User: The target is a GIY-YIG nuclease family protein from Xanthomonadales, possibly a single domain of it.

Target sequence: PWFLYLIECRNGAWYAGISPDVEARYQAHLAGKGARYTRANPPLRLLGSRPFPDRASASRAEWQIKRLPRERKLAFLLDGIAAAAAG

Starting nanobody, numbered sequentially along the chain: QVQLQESGGGLVQAGGSLRLSCAASGTISFIFYMGWYRQAPGKERELVAGIIVAGATKYADSVKSRFTISRDNAKNTVYLQMNSLKPEDTAVYYCAAIHANSVGEPYWGQGTQVTVSS

Predicted structure:
Amino acid sequence: PWFLYLIECRNGAWYAGISPDVEARYQAHLAGKGARYTRANPPLRLLGSRPFPDRASASRAEWQIKRLPRERKLAFLLDGIAAAAAG
Amino acid sequence: QVQLQESGGGLVQAGGSLRLSCAASGTISFIFYMGWYRQAPGKERELVAGIIVAGATKYADSVKSRFTISRDNAKNTVYLQMNSLKPEDTAVYYCAAIHANSVGEPYWGQGTQVTVSS
């Protein structure tokens, strides 16, 4: 499984990415080993994650979340999680 | 391992209010979602309200405007304020928590009974 995740950075920006292991990926970002952007703008906190069955679907979701206004990005994560937990 | 402790259920007359609490403990790093779900006899468990650490919330349509979910991040506790209760709100209410790496198997509490009499 792959996850879409969203990080708040120290500069106030939000960084979106995908990973099969969100915890490991977040720790890599904290250690300056994650991405060029998060080396320059270190993470403050993980805002959330949403699981997908494969990398392709996570990649499509990453593209979608990047195009959403900020207030809709959190809803995008939450809708996928809340509904899945019920099932 | 995560433990969820619900409290606040009980018997209340229609139109009344209850406040549910769910405290998370154990290995709670990367628990980013907590939510309330309910199950009435003969029905499937359904979403009531969910919240993520960043503060975004989601509600079932049937409880919107009557119920409010909130979270105390320092205590790792979520609350469900239930107002204007109706007999159809009668159910066992379960707290759920989701780890950032989870693929859909939340941690569940034991449940707390809410009974709304007419």
């Amino acid at each position: 499984p792959w996850f879409l995740y969203l990080i708040e950075c120290r500069n106030g920006a939000w960084y979106a990415g995908i990973s099969p292991d969100v915890e490991a990926r977040y720790q890599a970002h904290l250690a300056g080993k994650g991405a060029r952007y998060t080396r320059a703008n270190p993470p403050l906190r993980l805002l959330g994650s949403r699981p997908f069955p494969d990398r392709a679907s996570a990649s499509r979701a990453e593209w979608q979340i990047k195009r959403l206004p900020r207030e809709r990005k959190l809803a995008f994560l939450l809708d996928g999680i809340a509904a899945a937990a019920a099932g | 391992q995560v433990q969820l402790q619900e409290s606040g259920g009980g018997l209340v007359q229609a139109g009344g209010s209850l406040r549910l609490s769910c405290a998370a403990s154990g290995t709670i790093s990367f628990i980013f979602y907590m939510g309330w779900y309910r199950q009435a006899p003969g029905k499937e468990r359904e979403l009531v309200a969910g919240i993520i650490v960043a503060g975004a919330t989601k509600y079932a349509d049937s409880v919107k405007s009557r119920f409010t979910i909130s979270r105390d991040n320092a205590k790792n506790t979520v609350y469900l304020q239930m107002n204007s209760l109706k007999p159809e709100d009668t159910a066992v209410y379960y707290c759920a928590a989701i780890h950032a790496n989870s693929v859909g198997e939340p941690y569940w509490g034991q449940g707390t009974q809410v009974t709304v009499s007419s």

Advisor: All structures and binding effects discussed here are computed, not measured.

User: What happens with glycine in place of the binder's Thr57, in CDR2?

Advisor: The mutation is predicted to be tolerated, with essentially no change. Threonine only grazes the target's Leu78, as does glycine, so this side chain seems to contribute little. The starting design remains the best so far.

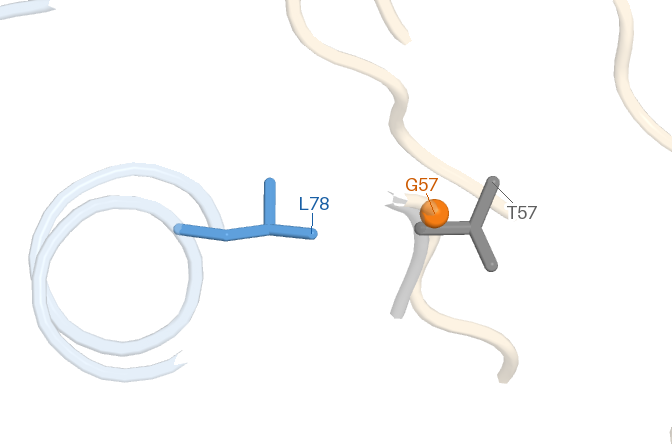
Glycine in place of Thr57 near Leu78, with the old side chain gray, the new one orange and target residues blue. In every panel, a dashed line is a polar contact in that particular model; the description keeps to bonds found in a majority of the models.

User: And asparagine in place of Phe30, in CDR1?

Advisor: That gives a poorer predicted binder, so Phe30 stays. Its ring rests against the target's Glu23, Tyr26 and Leu46. Asparagine hydrogen-bonds to Glu23 but gives up that packing, and the binder's Ala100 loses touch with the target's Val22. The polar contact apparently cannot replace a broad nonpolar surface.

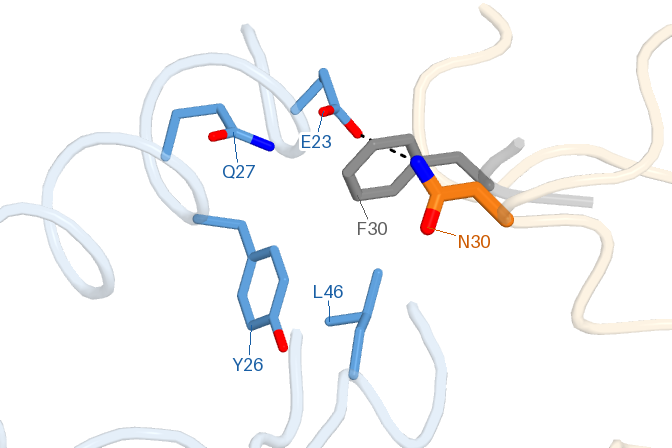
Asparagine in place of Phe30, with the target's Glu23, Tyr26, Gln27 and Leu46.

User: What about leucine in place of Ile52 in CDR2, together with valine in place of Ile98 in CDR3?

Advisor: The pair ranks better and becomes the best design so far. Ile52 contacts the target's Leu74, while leucine reaches both Leu74 and Leu78 on the same helix. Val98 keeps isoleucine's contact with the target's Ile81. Fuller hydrophobic packing is a plausible reason, but this step cannot divide the credit between the mutations.

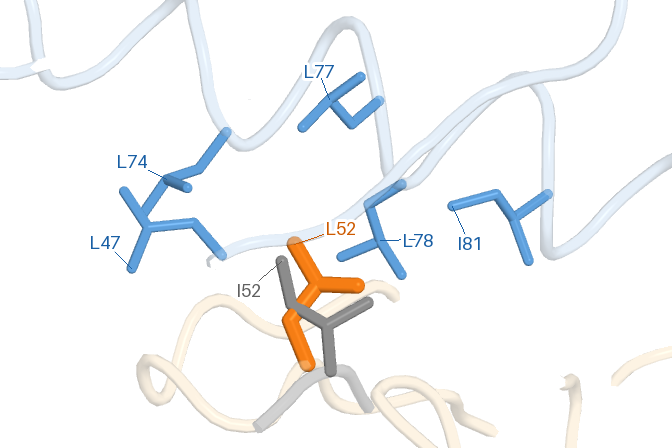
Leucine in place of Ile52, with the target's Leu47, Leu74, Leu77, Leu78 and Ile81.

User: How does glutamate in place of Tyr33, in CDR1, fare?

Advisor: It is predicted to destabilize the complex and is dropped. Tyrosine lies across the target's Leu78, Ile81 and Ala82, whereas glutamate finds no lasting contact. The binder's Leu47 and Lys58 also lose their packing on this helix. A charged carboxylate is probably ill suited to such a greasy surface.

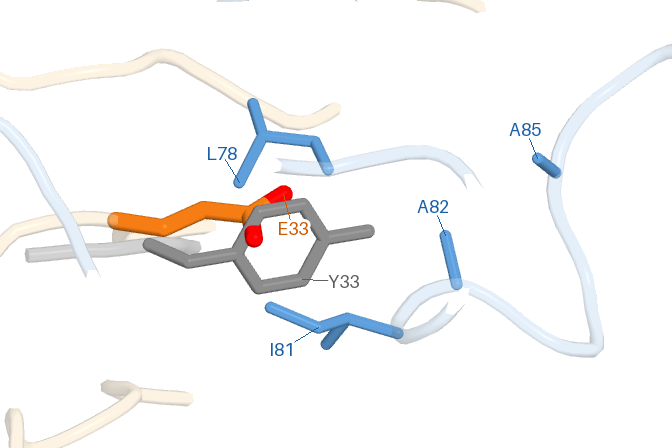
Glutamate in place of Tyr33, with the target's Leu78, Ile81, Ala82 and Ala85.

User: Suppose CDR3 has arginine in place of His99.

Advisor: This is predicted to be advantageous, and it joins the best design so far. Histidine hardly reaches the target's Glu23, but the longer, positively charged arginine forms a salt bridge with it. The binder's Asn101 now packs against Glu23 too. Pairing that acidic side chain likely accounts for the gain.

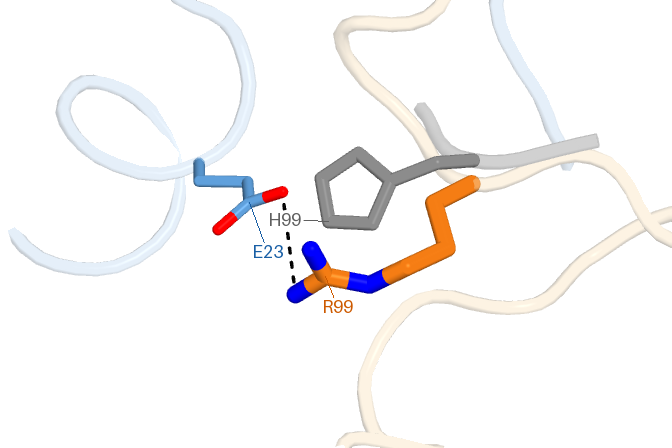
Arginine in place of His99, with the target's Glu23.

User: What does isoleucine in place of Phe32, in CDR1, do?

Advisor: It is predicted to be harmless but no improvement, so Phe32 is kept. Phenylalanine covers Gly48 and Ser49 on a target strand, along with Ile81. Isoleucine keeps the strand contacts and trades Ile81 for Leu46, while the binder's Ala54 picks up the target's Leu47. This site seems to accept more than one hydrophobic shape.

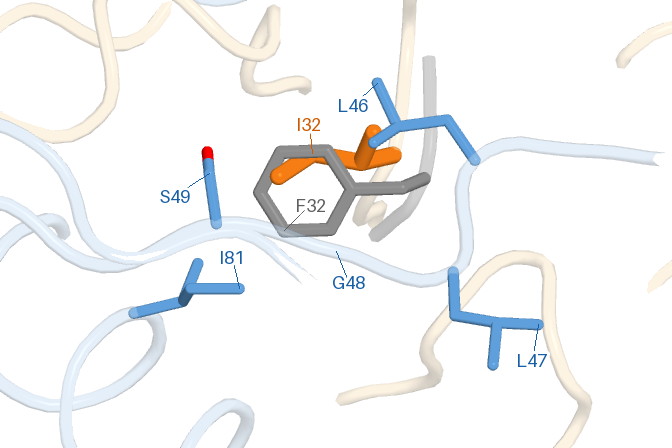
Isoleucine in place of Phe32, with the target's Leu46, Leu47, Gly48, Ser49 and Ile81.

User: And valine in place of Phe30?

Advisor: The design ranks far worse, and valine is rejected. It holds none of the ring's contacts with the target's Glu23, Tyr26 and Leu46. The binder's Ser29 gains a hydrogen bond to Glu23, but Arg99 loses its salt bridge. Being hydrophobic is apparently not enough here without the reach of the ring.

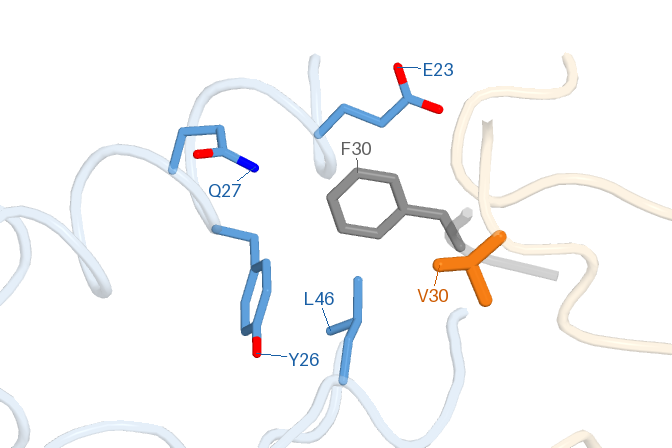
Valine in place of Phe30, with the target's Glu23, Tyr26, Gln27 and Leu46.

User: How about tyrosine in place of Phe32?

Advisor: It is predicted to be harmful and is not kept. Tyrosine preserves the packing on the target's Gly48, Ser49 and Ile81 and adds hydrogen bonding to Ser49, including its backbone, while the binder's Phe30 slips off the target's Leu46. The contacts do not clearly explain the result, though burying a hydroxyl may cost more than its bonds repay.

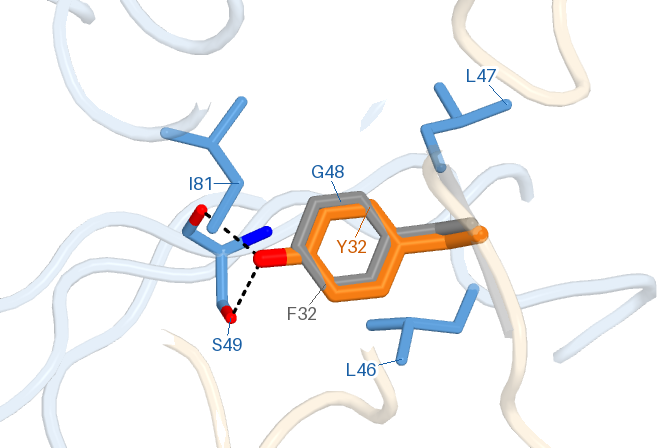
Tyrosine in place of Phe32, with the target's Leu46, Leu47, Gly48, Ser49 and Ile81.

User: What if isoleucine returns in place of Leu52?

Advisor: The result is a poorer predicted binder, so leucine stays. Both residues touch the target's Leu74 and Leu78 here, and the only contact lost is between the binder's Phe30 and the target's Leu46. Leucine's branching, farther from the backbone, may simply fit better. Since Val98 is unchanged, this step supports a benefit from Leu52 itself.

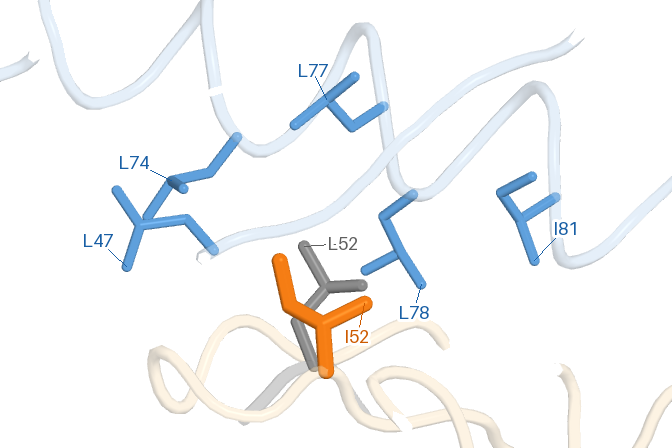
Isoleucine in place of Leu52, with the target's Leu47, Leu74, Leu77, Leu78 and Ile81.

User: Consider arginine in place of Phe30, with phenylalanine in place of Ala54 in CDR2.

Advisor: Together they are predicted to be damaging, and neither is carried forward. Arg30 forms a salt bridge with the target's Glu23 but abandons Tyr26 and Leu46, and Arg99 loses its own bridge. Phe54 lies against the target's Arg45 and Leu47, where alanine touched Leu74. The binder's Ala100 also loses its backbone hydrogen bond to the target's Ser49. The arginines may compete for Glu23, but either mutation could be responsible.

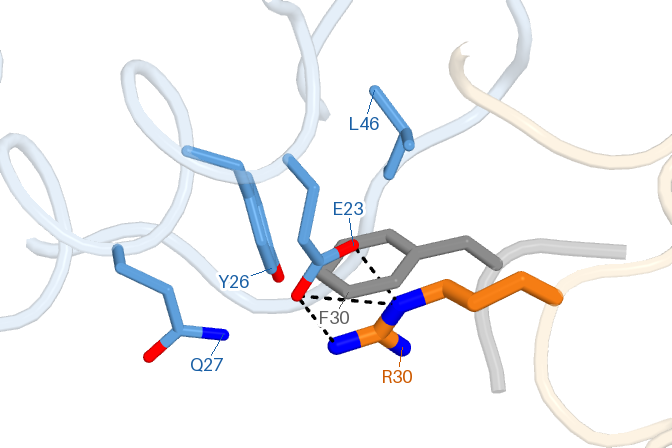
Arginine in place of Phe30, with the target's Glu23, Tyr26, Gln27 and Leu46.

User: What follows from aspartate in place of Ser102, in CDR3?

Advisor: It is predicted to stabilize the complex, giving a new best design so far. Serine only brushes the target's Phe3 and Pro51. Aspartate sits near the like charge of Glu23, which would normally be unfavorable. The binder also loses Phe30's packing on Leu46, Lys58's on Leu78, and Tyr37's hydrogen bond to the Ala82 backbone. These contacts do not explain the gain.

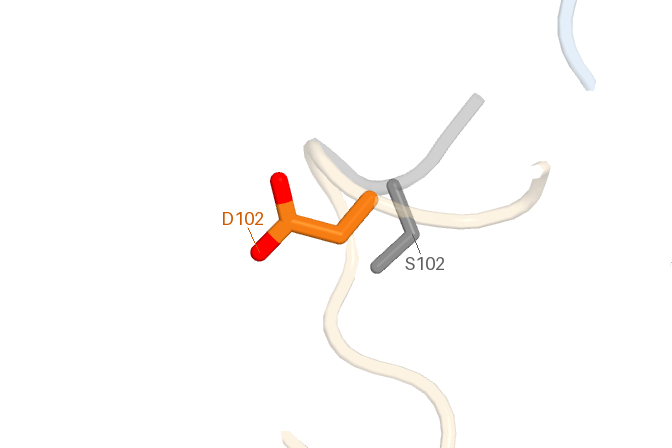
Aspartate in place of Ser102, with no target residue close enough to be drawn.

User: And tyrosine in place of Arg99, plus glycine in place of Asn101, both in CDR3?

Advisor: This is a much poorer predicted binder, and both mutations are discarded. Tyr99 has no stable target contact, so the salt bridge to Glu23 disappears. Asn101 hydrogen-bonds to the target's Asp21 and to the backbone of Val22 and Glu23, whereas glycine merely skims Glu23. The binder's Phe30 also leaves Glu23 and Tyr26. The hold on this helix seems to unravel, though the mutations' shares cannot be separated.

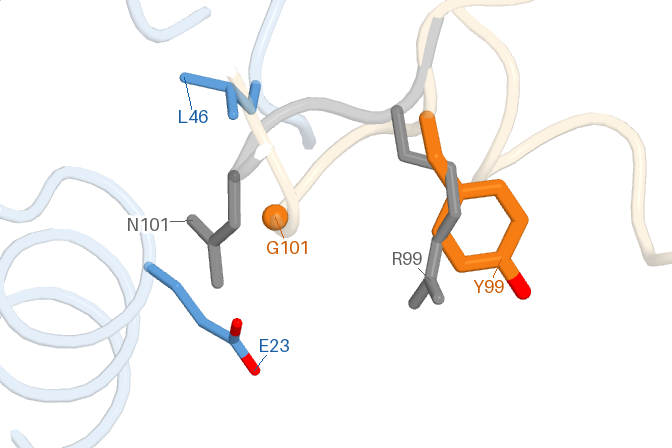
Tyrosine in place of Arg99 and glycine in place of Asn101, with the old binder laid onto the new pose and the target's Glu23 and Leu46 drawn.

User: What about methionine in place of Leu52?

Advisor: It ranks worse, so Leu52 is retained. Methionine keeps the target's Leu74 and Leu78 and extends to Leu77. Elsewhere the binder's Tyr33 and Tyr37 gain contacts with Ala82, while Phe32 loses the target's Leu47 and Val103 loses Ile81. The longer, more flexible chain may shift the fit, so touching more residues need not help.

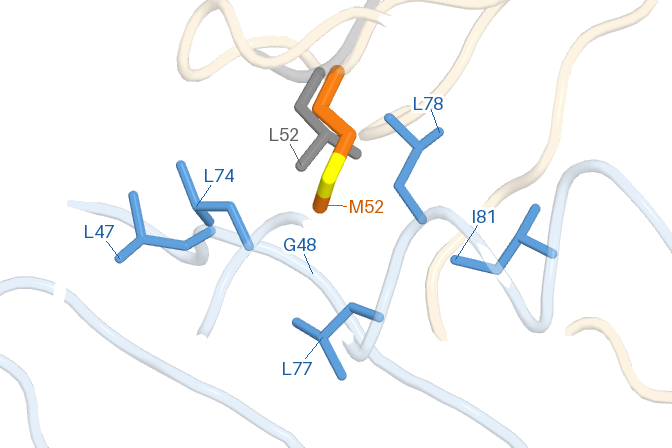
Methionine in place of Leu52, with the target's Leu47, Gly48, Leu74, Leu77, Leu78 and Ile81.

User: And valine in place of Leu52?

Advisor: Valine is predicted to be harmful and is set aside. It keeps the target's Leu78 but falls short of Leu74, which the binder's Ala56 also loses. Contacts gained by Phe30, Tyr33 and Tyr37 apparently do not compensate. Taken with isoleucine and methionine, this suggests that the site selects for both length and shape.

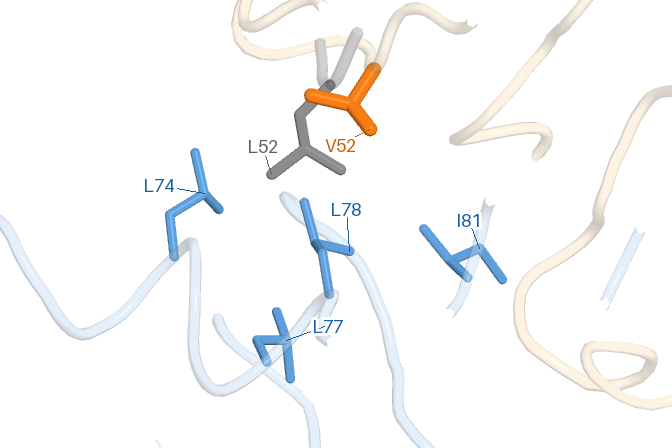
Valine in place of Leu52, with the target's Leu74, Leu77, Leu78 and Ile81.

User: How does tyrosine in place of Phe30 fare alongside methionine in place of Leu52?

Advisor: The combination is predicted to destabilize the complex greatly and is not adopted. Phe30 at this stage packs against the target's Glu23, Tyr26 and Gln27. Tyrosine keeps Glu23 and Tyr26, adds Leu46 and hydrogen-bonds to Gln27. Met52 again reaches Leu77, while the binder's Phe32 and Val53 lose the target's Leu47. Methionine alone costs less, so tyrosine probably adds to the penalty, although its own contacts do not show why.

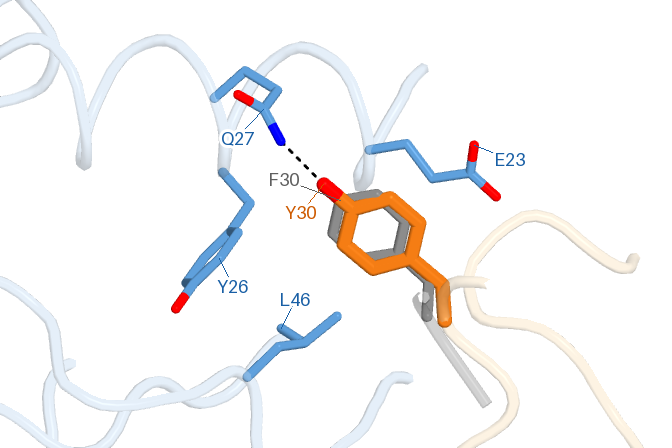
Tyrosine in place of Phe30, with the target's Glu23, Tyr26, Gln27 and Leu46.

User: What happens with glycine in place of Ala56, in CDR2?

Advisor: It is predicted to be highly damaging, so alanine stays. Alanine's methyl group rests on the target's Leu74, while glycine only grazes Leu74 and Leu78. The binder's Phe32 also loses the target's Leu47, and Val103 moves from Pro51 to Pro1 and Phe3. Removing the methyl may both leave a gap and loosen the loop.

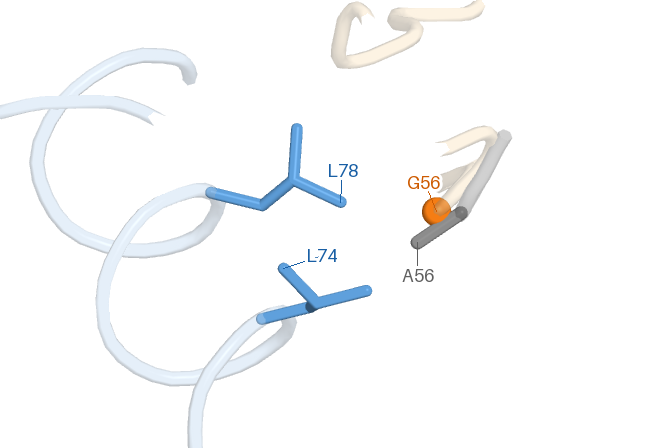
Glycine in place of Ala56, with the target's Leu74 and Leu78.

User: And leucine in place of Arg99?

Advisor: That ranks far worse, and Arg99 is kept. Leucine cannot form the salt bridge with the target's Glu23 and makes no persistent contact instead. The binder's Phe30 comes away from Glu23 and Tyr26, and Ala100 from Val22. With histidine also ranking below arginine, a long, positive side chain appears to secure this part of the interface.

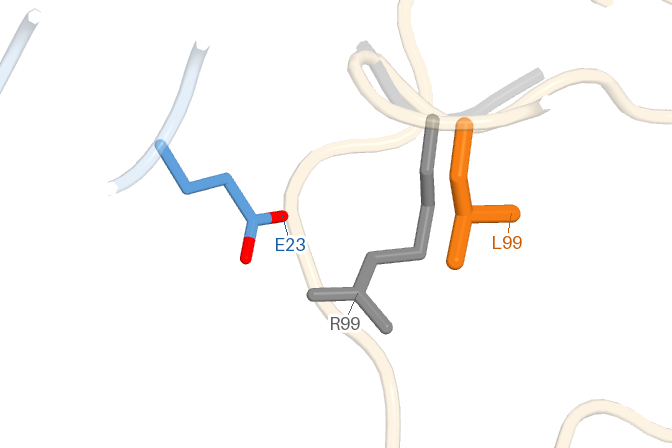
Leucine in place of Arg99, with the target's Glu23.

User: Which design is best overall, and what does this target want from a binder?

Advisor: The best has leucine in place of Ile52, valine in place of Ile98, arginine in place of His99 and aspartate in place of Ser102. It is a far better predicted binder than the start, and its interface is modelled with confidence.

Final sequence: QVQLQESGGGLVQAGGSLRLSCAASGTISFIFYMGWYRQAPGKERELVAGILVAGATKYADSVKSRFTISRDNAKNTVYLQMNSLKPEDTAVYYCAAVRANDVGEPYWGQGTQVTVSS

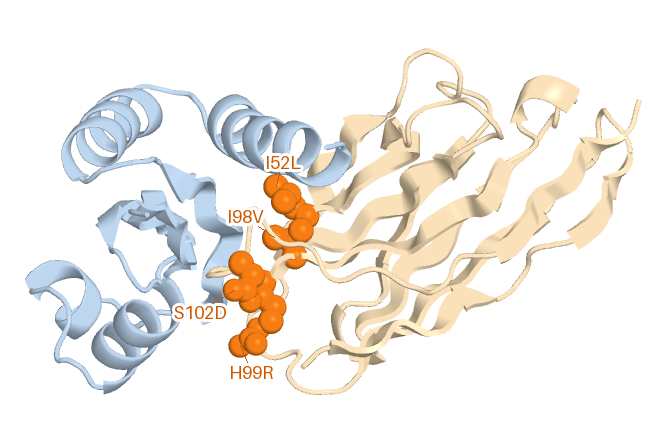
The whole final complex, with the target pale blue, the binder pale orange and the side chains that differ from the start as orange spheres.

The predictions favor close-fitting nonpolar side chains along the target helix bearing Leu74, Leu78 and Ile81: leucine at binder position 52, alanine at 56 and tyrosine at 33. Lys58 adds a salt bridge to the target's Asp79, though it is not tested by mutation. Against the strand at Gly48 and Ser49, position 32 suits phenylalanine or isoleucine.

At the helix bearing Glu23 and Tyr26, they favor Phe30 for packing and Arg99 for charge pairing. Asn101 supplies hydrogen bonds there, though its contribution is never isolated. Asp102 is favored for unclear reasons, and position 57 tolerates glycine.

The predictions argue against shrinking positions 30, 52 or 56, putting an acidic residue at 33, or removing the positive charge at 99. They also discourage polar replacements for Phe30 and Phe32, even ones that make new hydrogen bonds.